# Minibinder against an HTH marR-type domain-containing protein

The target is an HTH marR-type domain-containing protein from an unclassified Candidatus Omnitrophota.

Target sequence: MKREEKGMKKQSSPEKLGFLLQRIMKILRAQGRRVLAEENLTFPQYYALSLLNKKGFWEMSDLKKELLITGAGATGIANHLIKKRLAQRRRSTDDRRVVNIRITDKGKKIIERAFRQRRDYLASNLKRIDADKKKLLMKGLEIFASVLEEDI

Starting minibinder, 63 residues: MSEETRRRIEEAKRIAEEQLEEDGRRYAQRYIRRVEGARSEAERERYLEAFERFARFAREQFN

Folding the sequences together gives this model.
């Protein structure tokens, strides 16, 4: 008699895999959110900062269009980033009516830290797995990923 | 509006609901209102593309 017979009969391999993946991703998501909390950034503010990082130079009007910002409340995101020195406002030398915004070095470091947070968390925890089990884990994940990519 | 456009809207909504906390979900409503209130297919496509970029970012940063 098996103590787990009832539980195993109700938990198939696809169900177990789904739960494992969801559990792991929930933890990884929490790690990614730590940078926002540490820097006191809302998600919309962080998204705006990421846009500035991808394209280092934006006309303010274009950024507002991408963020669907209108009115006084809509400028709060950009002004908040400027107040925190994560972005800076510049008047165009070609047309003084045009105001540009760009990310600062401080802002770039926040984005870089957010990108590294999940990687560094994974690296530190992978070290806690012995070499043989780590190799098995990586191989299994590679096989599964390859199968899923064939369906694409 | 086309069935493909409807699927894109619902997918972006689902991603935003799953990946974001209250501040991000509230902000996603800006995109949703613009997409649903668009007055032409061209306008809707522009707003939907922006919404899809926002939702994709949320998924990629926290997924």

Every structure and every verdict on binding below is computed; none is measured in an experiment.

## Helices 2 and 3 across the target's aromatic patch

Quick pass on p.Phe57Tyr: it seems to hurt predicted binding badly, so the parent sequence stays. Binder Phe57, on helix 3, packs on target Phe43, Tyr46, Tyr47 and Ser50. Tyr57 gains a hydrogen bond to Ser50 but loses Phe43 and Tyr46, and binder Gln61 lets go of Tyr46 as well. The extra bulk of the hydroxyl is a plausible cause.

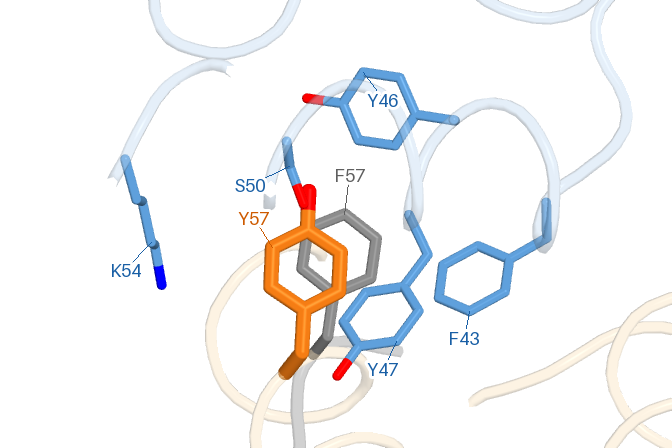
Close-up of p.Phe57Tyr, with the old side chain gray, the new one orange and target residues Phe43, Tyr46, Tyr47, Ser50 and Lys54 blue. In every panel, a dashed line is a polar contact in that particular model; the discussion ignores those that don't recur across predictions.

Think of p.Arg34Val as a neutral edit for predicted binding; it is not carried forward. Arg34, on binder helix 2, packs on target Leu68, and Val34 does the same. Since Leu68 is hydrophobic, the arginine's charge probably adds little here.

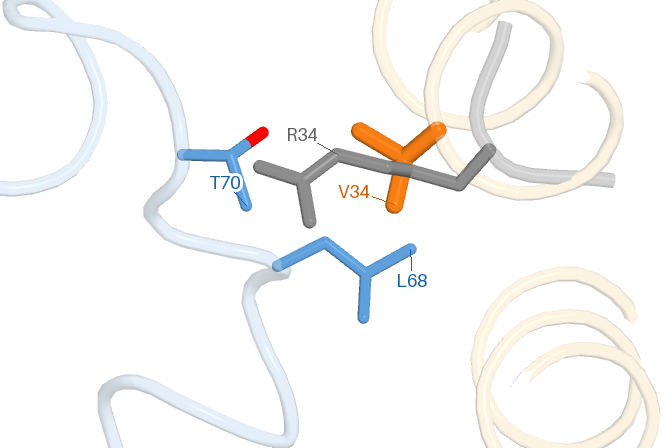
Close-up of p.Arg34Val beside target residues Leu68 and Thr70.

Variant p.Asp23Ser/p.Arg34Gln/p.Phe57Met/p.Phe62Thr has a predicted target affinity far lower than that of the parent sequence, which stays. In the parent, Asp23 hydrogen-bonds to the backbone of target Phe43, Arg34 packs on Leu68, and Phe57 and Phe62 cover Phe43 and its neighbors; Phe62 also packs on Arg29, Gly32 and Arg33. The model finds no trustworthy placement for the variant, so its new contacts can't be read. Losing two aromatic rings at once may be part of the problem, but the four mutations are not separated.

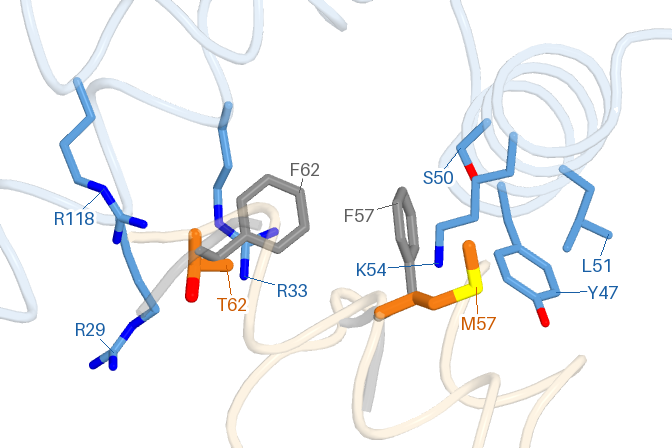
Close-up of p.Phe62Thr and p.Phe57Met, with the variant laid onto the earlier design's pose, near target residues Arg29, Arg33, Tyr47, Ser50, Leu51, Lys54 and Arg118.

The p.Asp23Trp/p.Tyr27His variant binds the target far worse, the prediction suggests, and is dropped. Both positions are on binder helix 2. Asp23 hydrogen-bonds to the backbone of target Phe43; Tyr27 packs on Pro44 and Ile77 and hydrogen-bonds to the backbone of Leu67. The variant's pose is too uncertain to show what replaces these contacts. Trading a small acid for a bulky, uncharged tryptophan may contribute, though the histidine could equally be at fault.

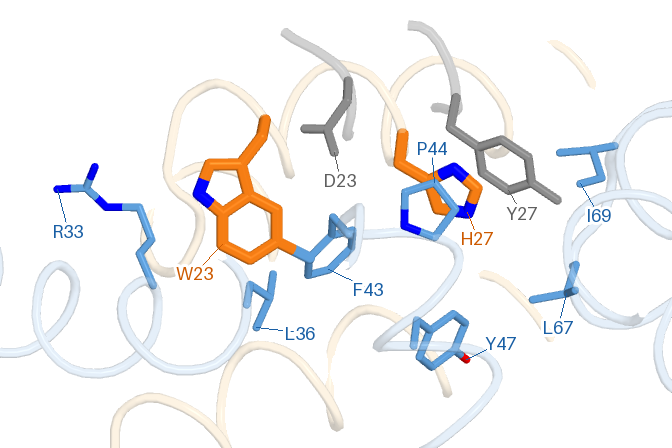
Close-up of p.Tyr27His and p.Asp23Trp near target residues Arg33, Leu36, Phe43, Pro44, Tyr47, Leu67 and Ile69.

## The C-terminal end of helix 3, and Tyr31

Were the binder to take on p.Phe57His/p.Gln61Phe, the expected result would be an improvement in binding, and both mutations enter the parent sequence. Gln61 touches only target Tyr46, by packing and a hydrogen bond. Phe61 packs on Gly32, Val35, Leu36, Tyr46 and Arg118, and its backbone hydrogen-bonds to Arg118. His57 keeps Phe43 and Tyr47 but gives up Tyr46 and Ser50. A large hydrophobic ring at 61 plausibly suits Val35 and Leu36, although the pair is never split.

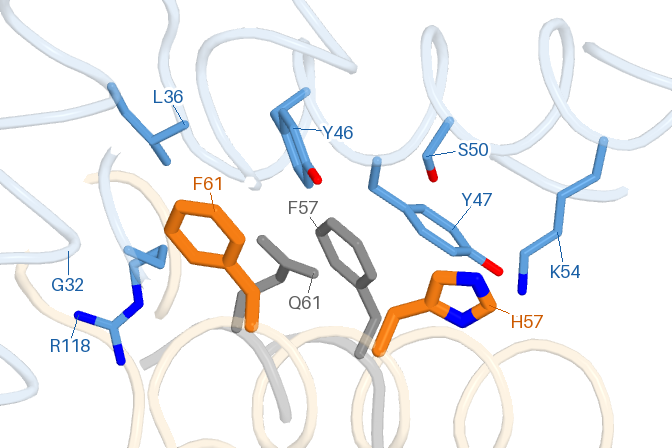
Close-up of p.Gln61Phe and p.Phe57His near target residues Gly32, Leu36, Tyr46, Tyr47, Ser50, Lys54 and Arg118.

Quick pass on p.Tyr31Ile: it seems to hurt predicted binding severely, and the parent sequence is kept. Tyr31, on binder helix 2, hydrogen-bonds to the backbone of target Glu66 and packs on Leu68. Ile31 still packs on Leu68, but its side chain can't hydrogen-bond, which probably matters. Nearby, Arg30 loses its hydrogen bond to the backbone of Leu68, and Arg34 no longer packs there.

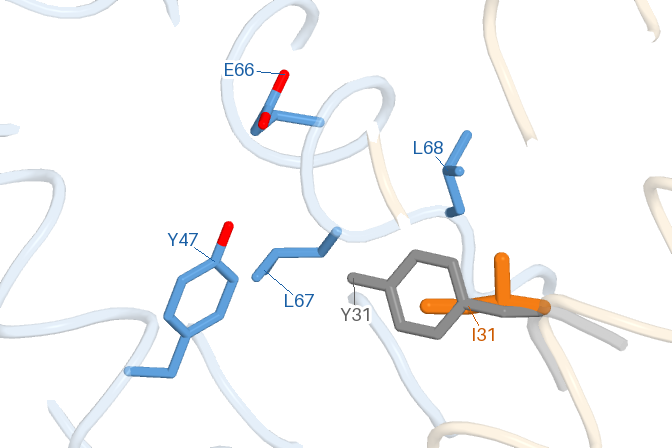
Close-up of p.Tyr31Ile near target residues Tyr47, Glu66, Leu67 and Leu68.

Think of p.Arg34Ser/p.His57Phe/p.Phe62Trp/p.Asn63Tyr as a clear downgrade to predicted binding; none of it is kept. Phe57 regains target Tyr46 and Ser50, and the backbone of Tyr63 now hydrogen-bonds to Arg118. Against that, Ser34 hardly reaches Leu68, and Trp62 keeps only Arg29, where Phe62 also packs on Gly32, Arg33 and Phe43 and hydrogen-bonds to Arg118 through its backbone. The losses at 62 are a likely factor, but the variant can't isolate them.

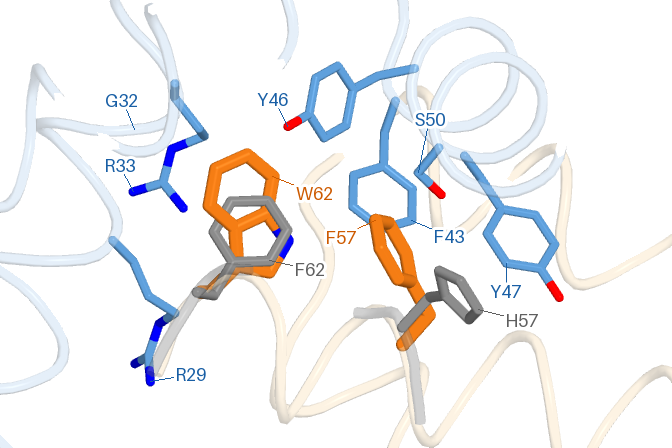
Close-up of p.Phe62Trp and p.His57Phe near target residues Arg29, Gly32, Arg33, Phe43, Tyr46, Tyr47 and Ser50.

## Position 27 and the binder's C-terminal tail

Variant p.Tyr27Gln has a higher predicted target affinity than the parent sequence, and the mutation is carried forward. Gln27 keeps the packing on target Pro44 and the hydrogen bond to the backbone of Leu67, but drops Ile77. Binder Arg30 also loses its hydrogen bond to the backbone of Leu68. The contacts only shrink, so they don't explain the gain.

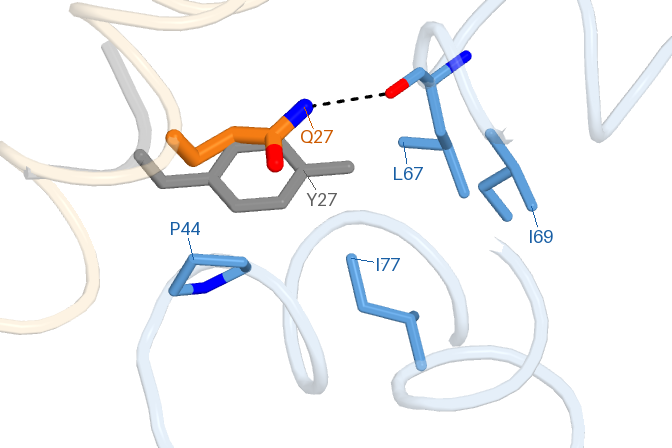
Close-up of p.Tyr27Gln near target residues Pro44, Leu67, Ile69 and Ile77.

The p.Gln27Tyr/p.Asn63Val variant binds the target much worse, probably, and is set aside. Tyr27 recovers target Ile77 while holding Pro44 and the backbone of Leu67. Val63, in the C-terminal tail, keeps Met25 and adds a backbone hydrogen bond to Arg118. More contacts accompany a poorer prediction, so the contacts again give no explanation. The result agrees with a preference for Gln27, but Val63 may share the blame.

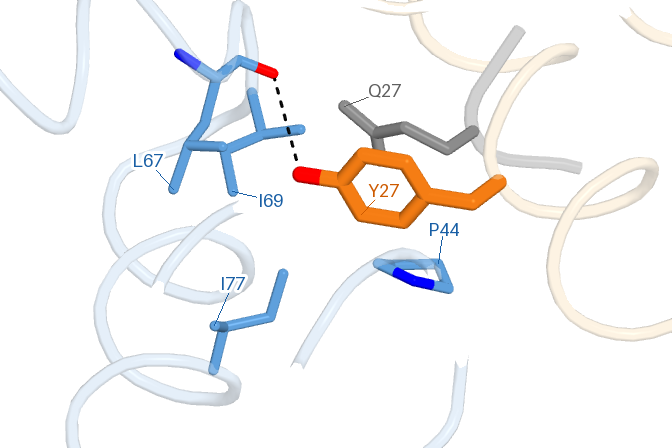
Close-up of p.Gln27Tyr near target residues Pro44, Leu67, Ile69 and Ile77.

Were the binder to take on p.Glu18Asp/p.Arg34Lys/p.Phe61Tyr/p.Phe62Tyr, the expected result would be a large loss of binding, so the parent sequence is unchanged. Tyr61 packs only on target Tyr46, whereas Phe61 also covers Gly32, Val35, Leu36, Phe43 and Arg118. Tyr62 loses Arg29 but keeps Gly32, Arg33 and Phe43. Lys34 still packs on Leu68, and Asp18 no longer reaches Arg29. The lost packing at 61 is the most visible change, but four mutations arrive together.

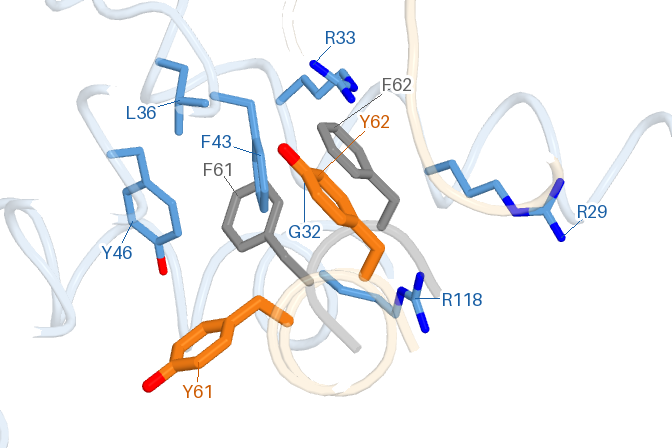
Close-up of p.Phe61Tyr and p.Phe62Tyr near target residues Arg29, Gly32, Arg33, Leu36, Phe43, Tyr46 and Arg118.

Quick pass on p.Gln19Leu/p.Ala50Tyr/p.Arg59Glu/p.Phe61Tyr: it seems to help predicted binding, and all four mutations join the parent sequence. Leu19 packs on target Arg29, and its backbone hydrogen-bonds to Arg33. Tyr50 packs on Lys65 and Glu66, which Ala50 hardly meets. Residue 59 has no steady contact before or after. This time Tyr61 packs on Gly32, Leu36, Tyr46, Ala114 and Gln117, and its side chain hydrogen-bonds to the backbone of Gly32. Tyrosine can pack and hydrogen-bond at once, which may help, but the same mutation also appears in the previous variant, so its effect seems to depend on its companions.

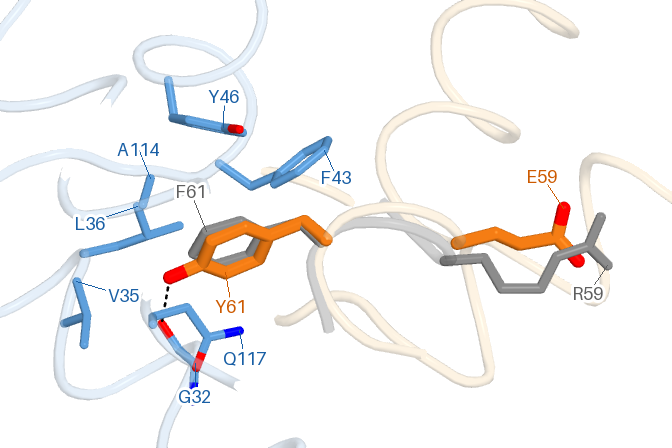
Close-up of p.Phe61Tyr and p.Arg59Glu near target residues Gly32, Val35, Leu36, Phe43, Tyr46, Ala114 and Gln117.

## Position 57 and the outer face of helix 3

Think of p.His57Leu as a severe downgrade to predicted binding; His57 stays. In the current parent, His57 packs on target Tyr47 and hydrogen-bonds to Lys54. Leu57 packs on Phe43 and Tyr47 but can't make that hydrogen bond, a likely part of the cost.

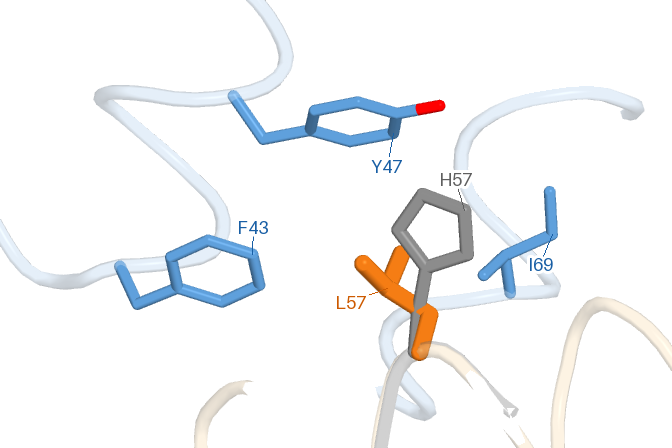
Close-up of p.His57Leu, with the old binder laid onto the new pose, near target residues Phe43, Tyr47 and Ile69.

Variant p.Arg34Phe/p.Ala58Ser/p.Glu60Tyr/p.Tyr61Asp has a predicted target affinity far below that of the parent sequence, which stands. Arg34 packs on target Leu68, Ala58 on Phe43, and Tyr61 on the surface from Gly32 to Gln117; Glu60 only grazes Lys54. No reliable pose emerges for the variant. A small, charged aspartate is a poor stand-in for Tyr61's ring, but the other three mutations can't be excluded.

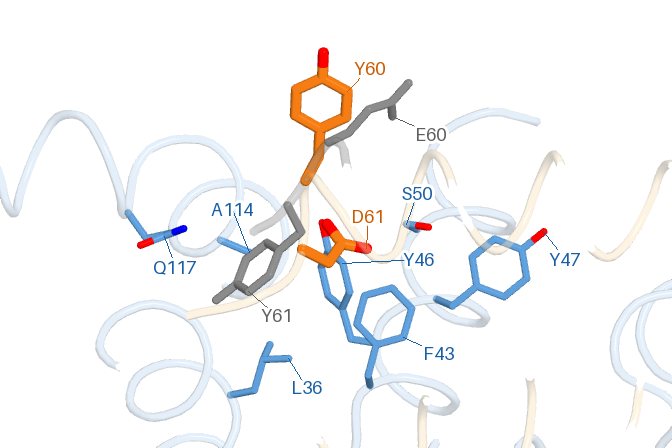
Close-up of p.Tyr61Asp and p.Glu60Tyr, with the variant laid onto the earlier design's pose, near target residues Leu36, Phe43, Tyr46, Tyr47, Ser50, Ala114 and Gln117.

The p.His57Met variant binds the target far worse, probably, and is rejected. Met57 has neither the ring that packs on target Tyr47 nor the polarity to replace the hydrogen bond to Lys54. That fits the outcome, though the model's uncertain pose leaves the new contacts unknown.

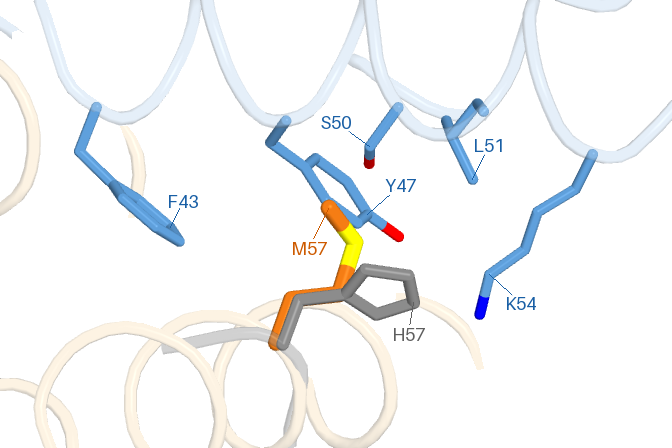
Close-up of p.His57Met, with the variant laid onto the earlier design's pose, near target residues Phe43, Tyr47, Ser50, Leu51 and Lys54.

Were the binder to take on p.Tyr50Arg, the expected result would be no real change in binding, and Tyr50 is retained. Arg50 packs on target Lys65 and Glu66 as Tyr50 does, and adds a hydrogen bond to the backbone of Lys65. Elsewhere, binder Phe62 loses Gly32. Both are long side chains that cover the same two residues, which may be why they look interchangeable.

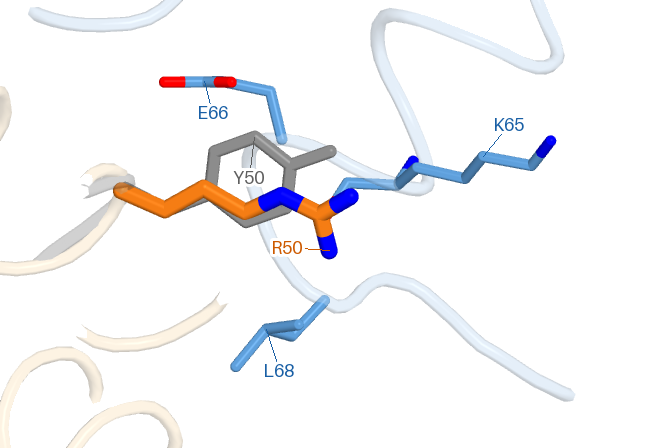
Close-up of p.Tyr50Arg near target residues Lys65, Glu66 and Leu68.

Quick pass on p.His57Gln: it seems to hurt predicted binding heavily, and the parent sequence remains. Glutamine is polar, like histidine, but has no aromatic ring to set against target Tyr47. That may be what is missing, although the pose is again too uncertain to show it.

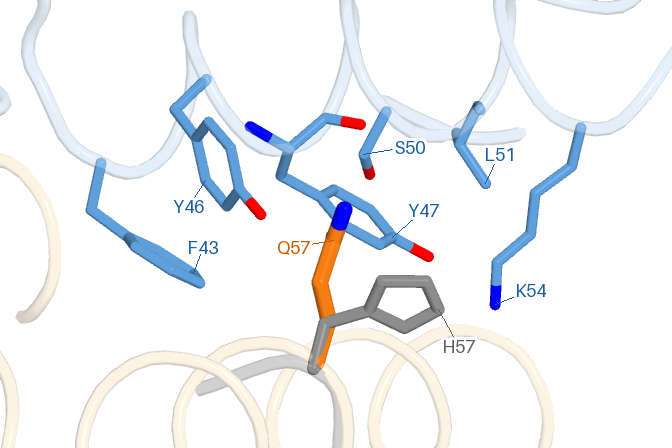
Close-up of p.His57Gln, with the variant laid onto the earlier design's pose, near target residues Phe43, Tyr46, Tyr47, Ser50, Leu51 and Lys54.

## The charged edge and the helix 1–2 loop

Think of p.Glu18Asp/p.Tyr47Leu as a plain downgrade to predicted binding; neither mutation is kept. Glu18, on binder helix 1, forms a salt bridge with target Arg29, which the shorter Asp18 hardly reaches. Tyr47, on helix 3, packs on Leu68, while Leu47 has no steady contact. Either loss could matter, and the variant doesn't tell them apart.

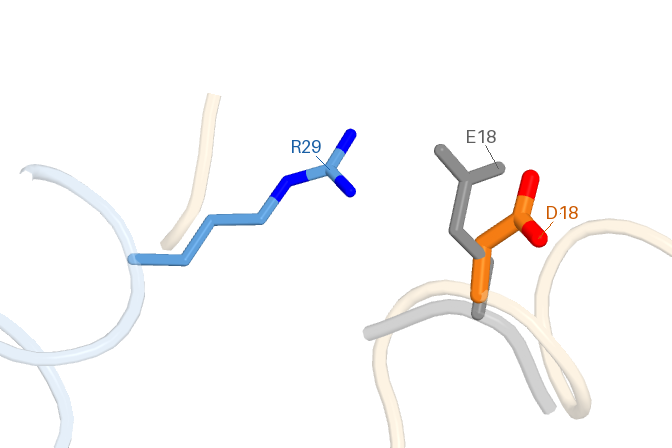
Close-up of p.Glu18Asp near target residue Arg29.

Variant p.Glu60Asp has a predicted target affinity similar to that of the parent sequence, and Glu60 stays. Glu60 only skims target Lys54, and Asp60 has no steady contact. With so little at stake and the charge unchanged, a neutral result is unsurprising.

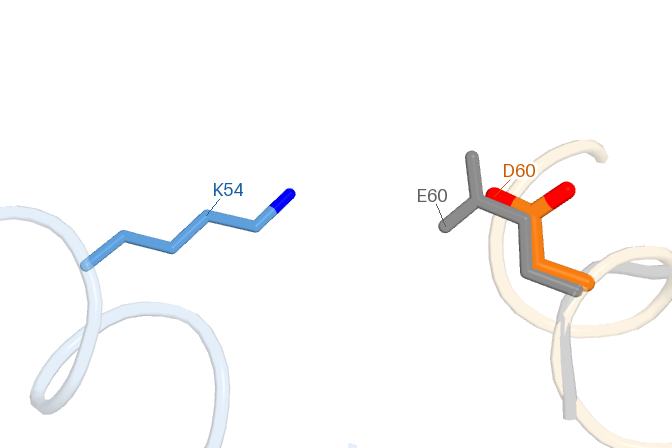
Close-up of p.Glu60Asp near target residue Lys54.

The p.Glu21Met variant binds the target far worse, probably, so Glu21 is kept. Glu21, in the loop between binder helices 1 and 2, packs on target Arg33 and forms a salt bridge with it. Met21 has no charge to offer and no steady contact, and binder Phe62 also loses Gly32. The missing salt bridge is the likeliest reason.

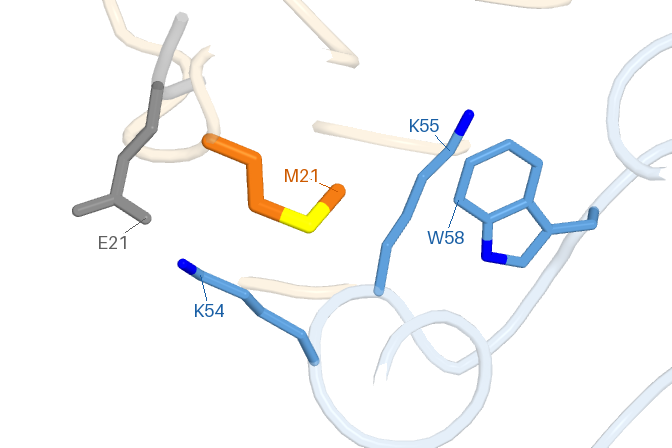
Close-up of p.Glu21Met, with the old binder laid onto the new pose, near target residues Lys54, Lys55 and Trp58.

## The final design

The best design overall is the parent sequence as it stands after p.Gln19Leu/p.Ala50Tyr/p.Arg59Glu/p.Phe61Tyr, which also carries p.Phe57His and p.Tyr27Gln. Its predicted binding is far better than that of the starting minibinder.

Final sequence: MSEETRRRIEEAKRIAEELLEEDGRRQAQRYIRRVEGARSEAERERYLEYFERFARHAEEYFN

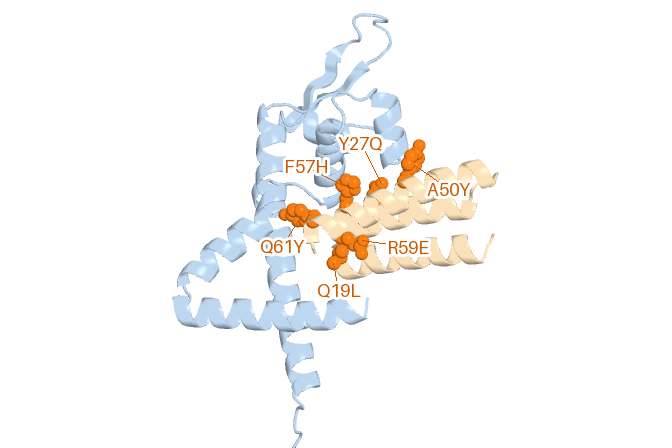
The whole final complex, with the target pale blue, the binder pale orange and the side chains that differ from the start shown as orange spheres.

## What this target wants from a binder

The predictions favor histidine at binder position 57, where it packs on target Tyr47 and hydrogen-bonds to Lys54. Leucine, methionine and glutamine each look far worse there on their own, as does tyrosine in the starting design. A ring and some polarity seem to help, but tyrosine's failure shows that they aren't sufficient.

They also favor an acid at 21 to pair with target Arg33, and tyrosine at 31 to hydrogen-bond to the backbone of Glu66 while packing on Leu68. Only methionine at 21 and isoleucine at 31 test these positions, and both look costly. At 27, glutamine is preferred over tyrosine for reasons the contacts don't reveal.

Position 61 calls for a large aromatic side chain against Gly32, Leu36 and Tyr46. Phenylalanine and tyrosine both occur in favored designs, always with other mutations, and tyrosine also occurs in a poor one. Phe62 is best left alone, with some doubt: threonine, tryptophan and tyrosine appear there only in combined variants that fare worse. The same caution covers Glu18, facing Arg29, and Tyr47, facing Leu68, which are changed together in the one variant that alters Tyr47.

Other positions look forgiving. Arginine matches tyrosine at 50, aspartate matches glutamate at 60, and valine matches arginine at 34 in the starting design. What the predictions advise against is removing the charge facing Arg33, the hydrogen bond to Glu66's backbone, or the histidine beside Tyr47 and Lys54. They also warn against judging a mutation by its number of contacts, since position 27 improves while losing some.